# Minibinder mutations against a Rheinheimera DUF2796 protein

The target is a DUF2796 domain-containing protein from unclassified Rheinheimera.

Target sequence: MNTNRSKKCWPGKLLMATMMLAAGLAQAQQHAEHGAHQHGKASLTFVLDGNEAELVLSTAAANIVGFEHKASTDAERQQQQQQLEMLKSGSWFMLATAANCSISGQNFREEQGDANHADLYVDFQILCQAPLKLSDISFSLFSQSPALESLNVQYLVNGEAGVAELTAKNAVLKLIR

Starting binder: NELKTAESIIEAVKPLEGEDEKQEDYFKRLSKKYLKKRAGTKEGKEAYERFKAFVKEYKRKRRERKQ

The two are predicted to dock like this:
Amino acid sequence: MNTNRSKKCWPGKLLMATMMLAAGLAQAQQHAEHGAHQHGKASLTFVLDGNEAELVLSTAAANIVGFEHKASTDAERQQQQQQLEMLKSGSWFMLATAANCSISGQNFREEQGDANHADLYVDFQILCQAPLKLSDISFSLFSQSPALESLNVQYLVNGEAGVAELTAKNAVLKLIR
Amino acid sequence: NELKTAESIIEAVKPLEGEDEKQEDYFKRLSKKYLKKRAGTKEGKEAYERFKAFVKEYKRKRRERKQ
Repeated sequence: MNTNRSKKCWPGKLLMATMMLAAGLAQAQQHAEHGAHQHGKASLTFVLDGNEAELVLSTAAANIVGFEHKASTDAERQQQQQQLEMLKSGSWFMLATAANCSISGQNFREEQGDANHADLYVDFQILCQAPLKLSDISFSLFSQSPALESLNVQYLVNGEAGVAELTAKNAVLKLIR
Repeated sequence: NELKTAESIIEAVKPLEGEDEKQEDYFKRLSKKYLKKRAGTKEGKEAYERFKAFVKEYKRKRRERKQ
């Protein structure tokens, strides 16, 4: 057993895996939102008050566009334009159809962050004719923006506030009335 | 009742303490507006005042962390 090339591979492989777990613990602190674009995290606020709602997305631009550098090719410019138009349209969320909701207003804002990293904010004003039937909100954003890994949601619906973390695997916010 | 609503809002804000200041500010602003609209009753006013006190203390803690 000429094995002690093991100075490279003994329990060190397990130790290297352990070091990866330690790096994973450091990444658990990434919920502190240091450079959200590095971790594929975005934030969403949803408040329903009577028949009026507001939905606000806050995200690093890279989570939506798919790259951090300035767009420099025609393909990159077209991808950036396409992704920003998708974000502004609101096609990436669907309120339960029984609530009979429509977007009545929209505001988009881009802020330059540190080190050429931009942050995006999009705010939707929403009118629901049957707000008591708003059982859920589903999101297609993860499939339309593969760089996005999770969406942290704070909501206030039917007088009750809550939080949820959504991912591509679980992209439905259940509001249950 | 508005007091239970205010308590749930406060509990929803706490997990984000210092995590995403813009999201905290949006949720707090919209929640404050929600409670203020209902402050015409005794219970609604109490809920609104409880939330404002929470926000004041929350902002104080945030300033101290930036020290």

All structures and binding outcomes here are computed predictions, not measurements.

## Trial 1: I9V+L16Q

The predicted effect of I9V+L16Q is strongly negative. In binder helix 1, I9 lies against target L156 and A161, and L16 against target Q154. Neither the shorter valine nor the polar glutamine keeps a steady contact. The pose shifts, and binder T5 and S8 lose their hydrogen bonds to the target backbone, suggesting that nonpolar bulk helps seat this helix.

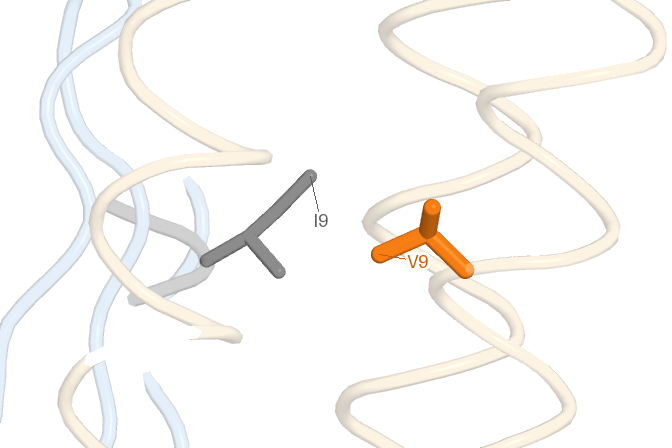
I9V with the old binder laid onto the new pose, old side chain gray and new orange; target residues, blue in close-ups, are too distant to appear. In every panel, a dashed line is a polar contact in that particular model; the discussion ignores those that don't recur across predictions.

## Trial 2: D20L+Y34W

D20L+Y34W is far inferior by the score. Leucine cannot reproduce the hydrogen bond from binder loop residue D20 to target S43. Tryptophan enlarges the helix 2 ring that rests on target D49 and L156. No reliable pose emerges, and either mutation could be responsible.

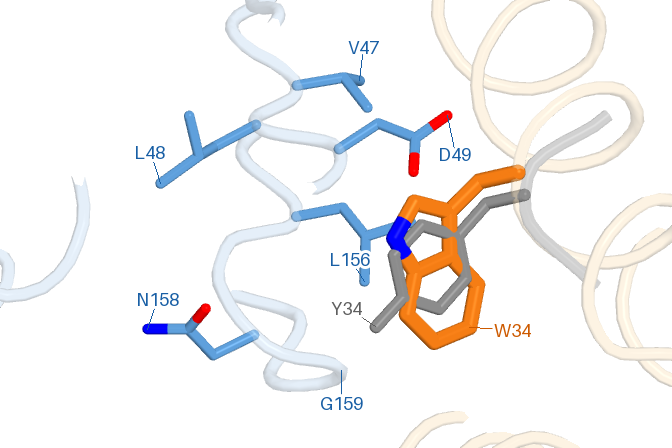
Y34W with target V47, D49, L156 and G159.

## Trial 3: A12G+F27I+K37F

With A12G+F27I+K37F, the predicted effect is sharply negative, and the binder's placement becomes uncertain. The incumbent's F27, in helix 2, spans target T45, V47, Q154 and Y155, a patch isoleucine may be too small to cover. Phenylalanine also forfeits K37's salt bridge to target D49, while glycine may loosen helix 1 where A12 meets target Q154 and G162.

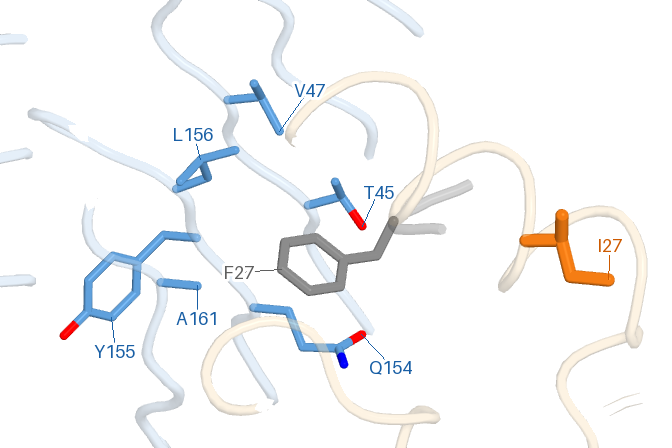
F27I laid onto the earlier pose, with target T45, V47, Q154 and Y155.

## Trial 4: D20E+Y34F+R38F

D20E+Y34F+R38F proves far inferior by the score. The first two mutations are conservative, lengthening the acid that bonds to target S43 and removing a hydroxyl near target D49. The third eliminates a salt bridge to that aspartate. Losing the charge is a plausible cost, but there is no dependable pose to check.

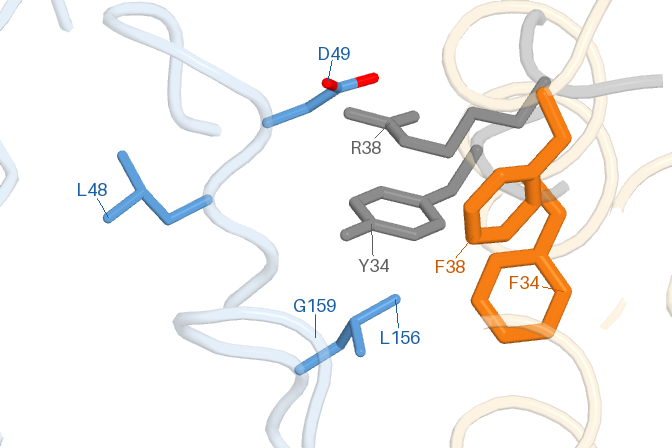
Y34F+R38F laid onto the earlier pose, with target D49, L156 and G159.

## Trial 5: E19M+F27L+Y34R

For E19M+F27L+Y34R, the predicted effect is heavily negative, again without a settled pose. Binder loop residue E19 has no lasting contact to lose. The other mutations remove aromatic rings, F27 from the patch around target V47 and Y34 from beside target L156. Both aliphatic replacements of F27 accompany large losses, though neither is tested alone.

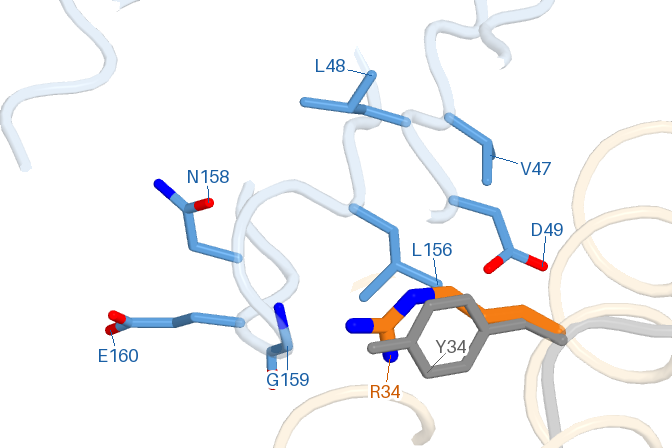
Y34R laid onto the earlier pose, with target D49, L156 and G159.

## Trial 6: I9A+L30K+R38I

By the score, I9A+L30K+R38I is greatly inferior, and it yields no trustworthy pose. Alanine trims the side chain that reaches target L156 and A161, and isoleucine cannot pair with target D49. Binder L30, in helix 2, touches target V47 and E54; lysine might suit the glutamate but would bring charge against the valine.

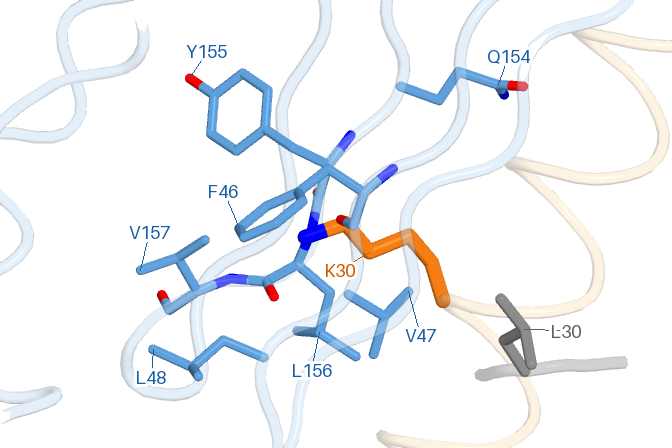
L30K laid onto the earlier pose, with target V47, Q154 and L156.

## Trial 7: E21D+E24T

The predicted effect of E21D+E24T is positive, and this variant becomes the incumbent. Neither original glutamate, early in binder helix 2, contacts the target steadily. D21 stays free, T24 only grazes target Q154, and binder A12 loses its packing on target G162. These contacts do not explain the gain.

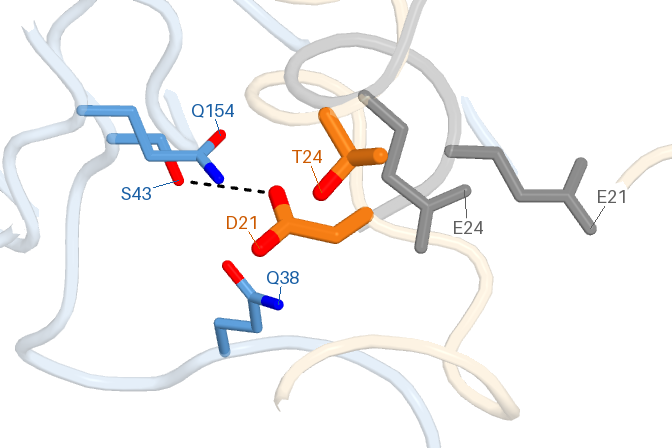
E21D+E24T with target Q38, S43 and Q154.

## Trial 8: I10E+Q23N+Y26I

I10E+Q23N+Y26I is far inferior to the new incumbent by the score. In binder helix 2, Q23 touches target S43 and hydrogen-bonds to the backbone of target L44; asparagine bonds to target T45 and V56 instead. I26 retains target V56 but loses the tyrosine's contacts with target Y121 and R109. Binder position 10 makes no steady contact either way, yet the pose moves and helix 1 loses hydrogen bonds to target G159 and A161.

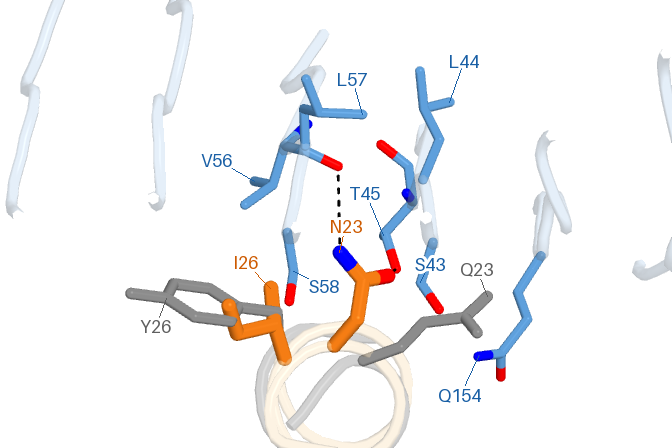
Q23N+Y26I with target S43, T45, V56 and S58.

## Trial 9: I9V+L16I+Q23E

I9V+L16I+Q23E has a strongly negative predicted effect. The binder adopts a different pose, with I16 on target N152, V163 and A164 rather than Q154. E23 touches only target S43, probably because a carboxylate cannot donate the glutamine's hydrogen bond to the target L44 backbone. As in trial 1, V9 loses target L156 and A161.

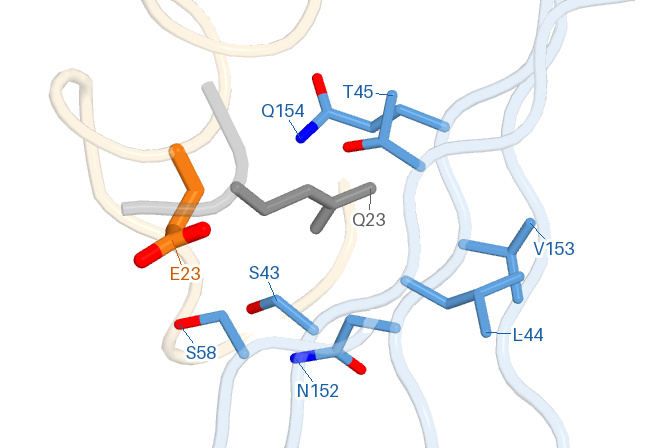
Q23E with target S43, L44, T45 and S58.

## Trial 10: V13I+Q23N+Y26I

V13I+Q23N+Y26I is about level by the score, so the incumbent stays. Binder position 13, in helix 1, skims target Q154 with either side chain. N23 hydrogen-bonds to target T45, S58 and Q154. I26 gives up the bond to target R109 but covers target T45, V56 and Y121. This variant differs from trial 8 only at binder positions 10 and 13, so I10E may be harmful, V13I helpful, or both.

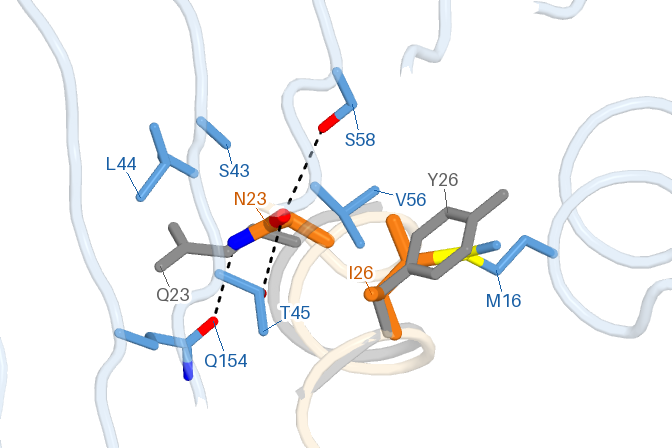
Q23N+Y26I with the old binder laid onto the new pose, beside target T45, V56, S58 and Q154.

## Trial 11: V13I+P15A+Q23N

V13I+P15A+Q23N is superior by the score and joins E21D+E24T in the incumbent. N23 replaces the glutamine's bond to target L44 with hydrogen bonds to the backbone of target S43, T45 and V56 and to the hydroxyls of target T45 and S58. Its short amide, both donor and acceptor, seems well matched to these strands.

In binder helix 1, A15 reaches target V163, where proline had no steady contact, and L16 adds target N152 and V163. I13 still only brushes target Q154. Relative to trial 10, the gain points to P15A, retaining Y26, or both.

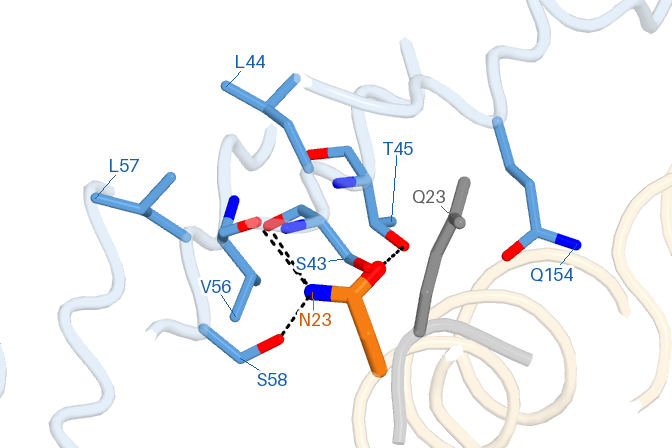
Q23N with target S43, T45, V56 and S58.

## Trial 12: N23S+S31A+K66R

The predicted effect of N23S+S31A+K66R is roughly neutral, and the incumbent stands. S23 keeps only its backbone hydrogen bond to target T45. Binder position 31 remains in marginal contact with target L156, and R66, in helix 3, drops the lysine's salt bridge to target E33. The asparagine's network thus appears less important than it looks.

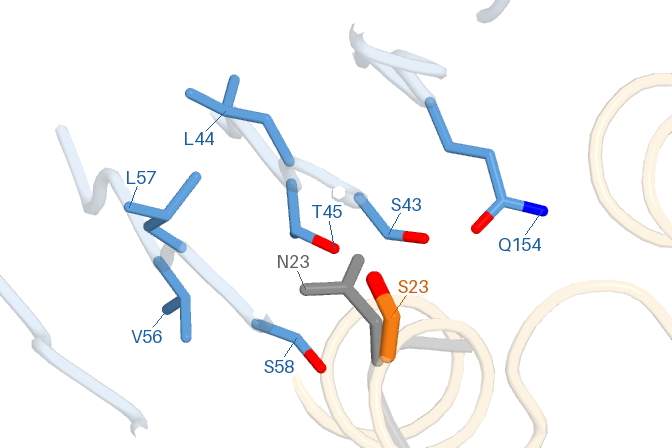
N23S with target S43, T45, V56 and S58.

## Trial 13: Y26S+Y34R

Y26S+Y34R is inferior by the score. S26 still touches target V56 but loses the hydrogen bond to target R109. R34 preserves the tyrosine's packing and adds a salt bridge to target D49, while binder D20 loses its bond to target S43. Since isoleucine can be tolerated at binder position 26, lost bulk there is a possible cause.

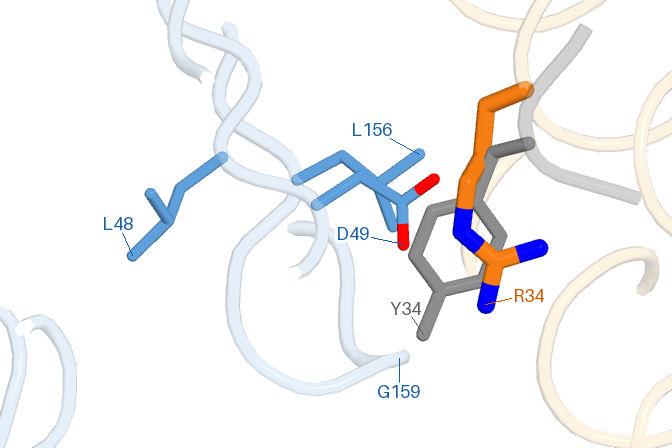
Y34R with target L48, D49, L156 and G159.

## Trial 14: I13M+N23I+Y34A

I13M+N23I+Y34A is essentially tied with the incumbent by the score and is not adopted. M13 remains at the fringe of target Q154. I23 cannot form side-chain hydrogen bonds, but it fits against target S43, L44, T45, V56 and S58 and keeps the backbone bond to target T45. A34 touches target D49 but no longer L156, so the ring appears dispensable in this combination.

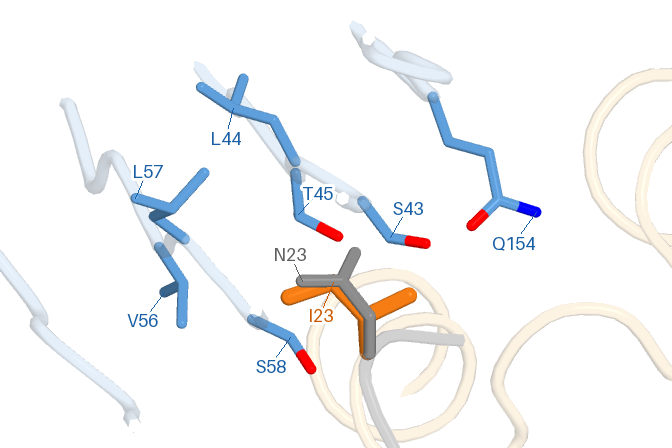
N23I with target S43, T45, V56 and S58.

## Trial 15: E19N+D20Y+K22V

For E19N+D20Y+K22V, the predicted effect is negative. N19 loses faint contacts with target K41 and N152. Y20 trades the aspartate's hydrogen bonds to target S43 and S58 for one to target N152. V22, in helix 2, keeps target Y121 but loses the salt bridge to target E111. The pose shifts, perhaps because these polar anchors are gone.

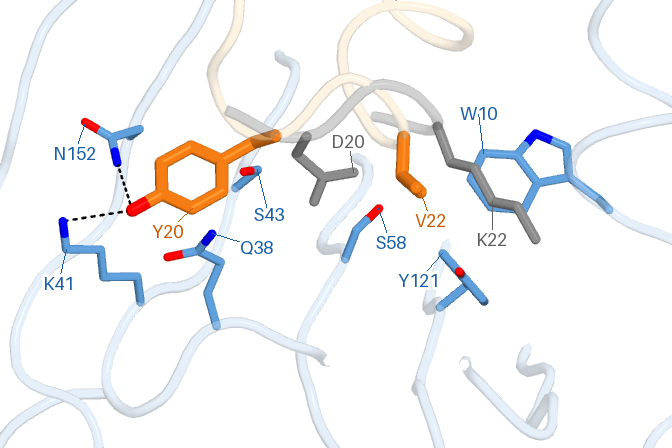
D20Y+K22V with target K41, S43, S58, Y121 and N152.

## The final design

The best design comes from trial 11 and carries V13I+P15A+E21D+Q23N+E24T. It is far superior to the start by the score, with a confidently predicted interface.

Final binder: NELKTAESIIEAIKALEGEDDKNTDYFKRLSKKYLKKRAGTKEGKEAYERFKAFVKEYKRKRRERKQ

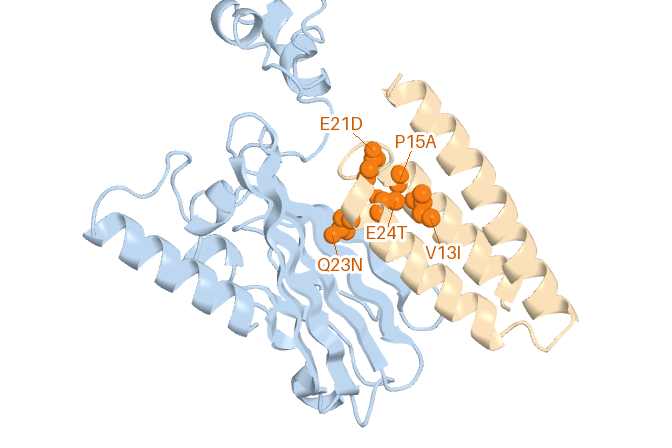
The final complex, target pale blue and binder pale orange, with side chains that differ from the start as orange spheres.

## What the target wants

The predictions favor nonpolar coverage of the target's strands, although every trial combines mutations, so single-position preferences are inferred. Binder F27 and L30 cover the surface around target V47, I9 meets target L156 and A161, and A15 and L16 reach target V163. Binder position 26 appears to need tyrosine or a sizeable hydrophobe over target V56.

Polar anchors surround this core. Binder T5, S8 and A12 hydrogen-bond along helix 1, D20 to target S43 and S58, and T24 to target Q154. Binder K22 pairs with target E111, and K37 and R38 with target D49. At binder position 23, asparagine, serine and isoleucine are all tolerated, each with a backbone bond to target T45. Binder Y34 can give way to alanine, although its other replacements occur only in inferior variants.

On the binder, the predictions argue against shrinking I9, replacing D20 or F27, placing an acid at positions 10 or 23 or lysine at 30, and removing the positive charges that face target D49 and E111.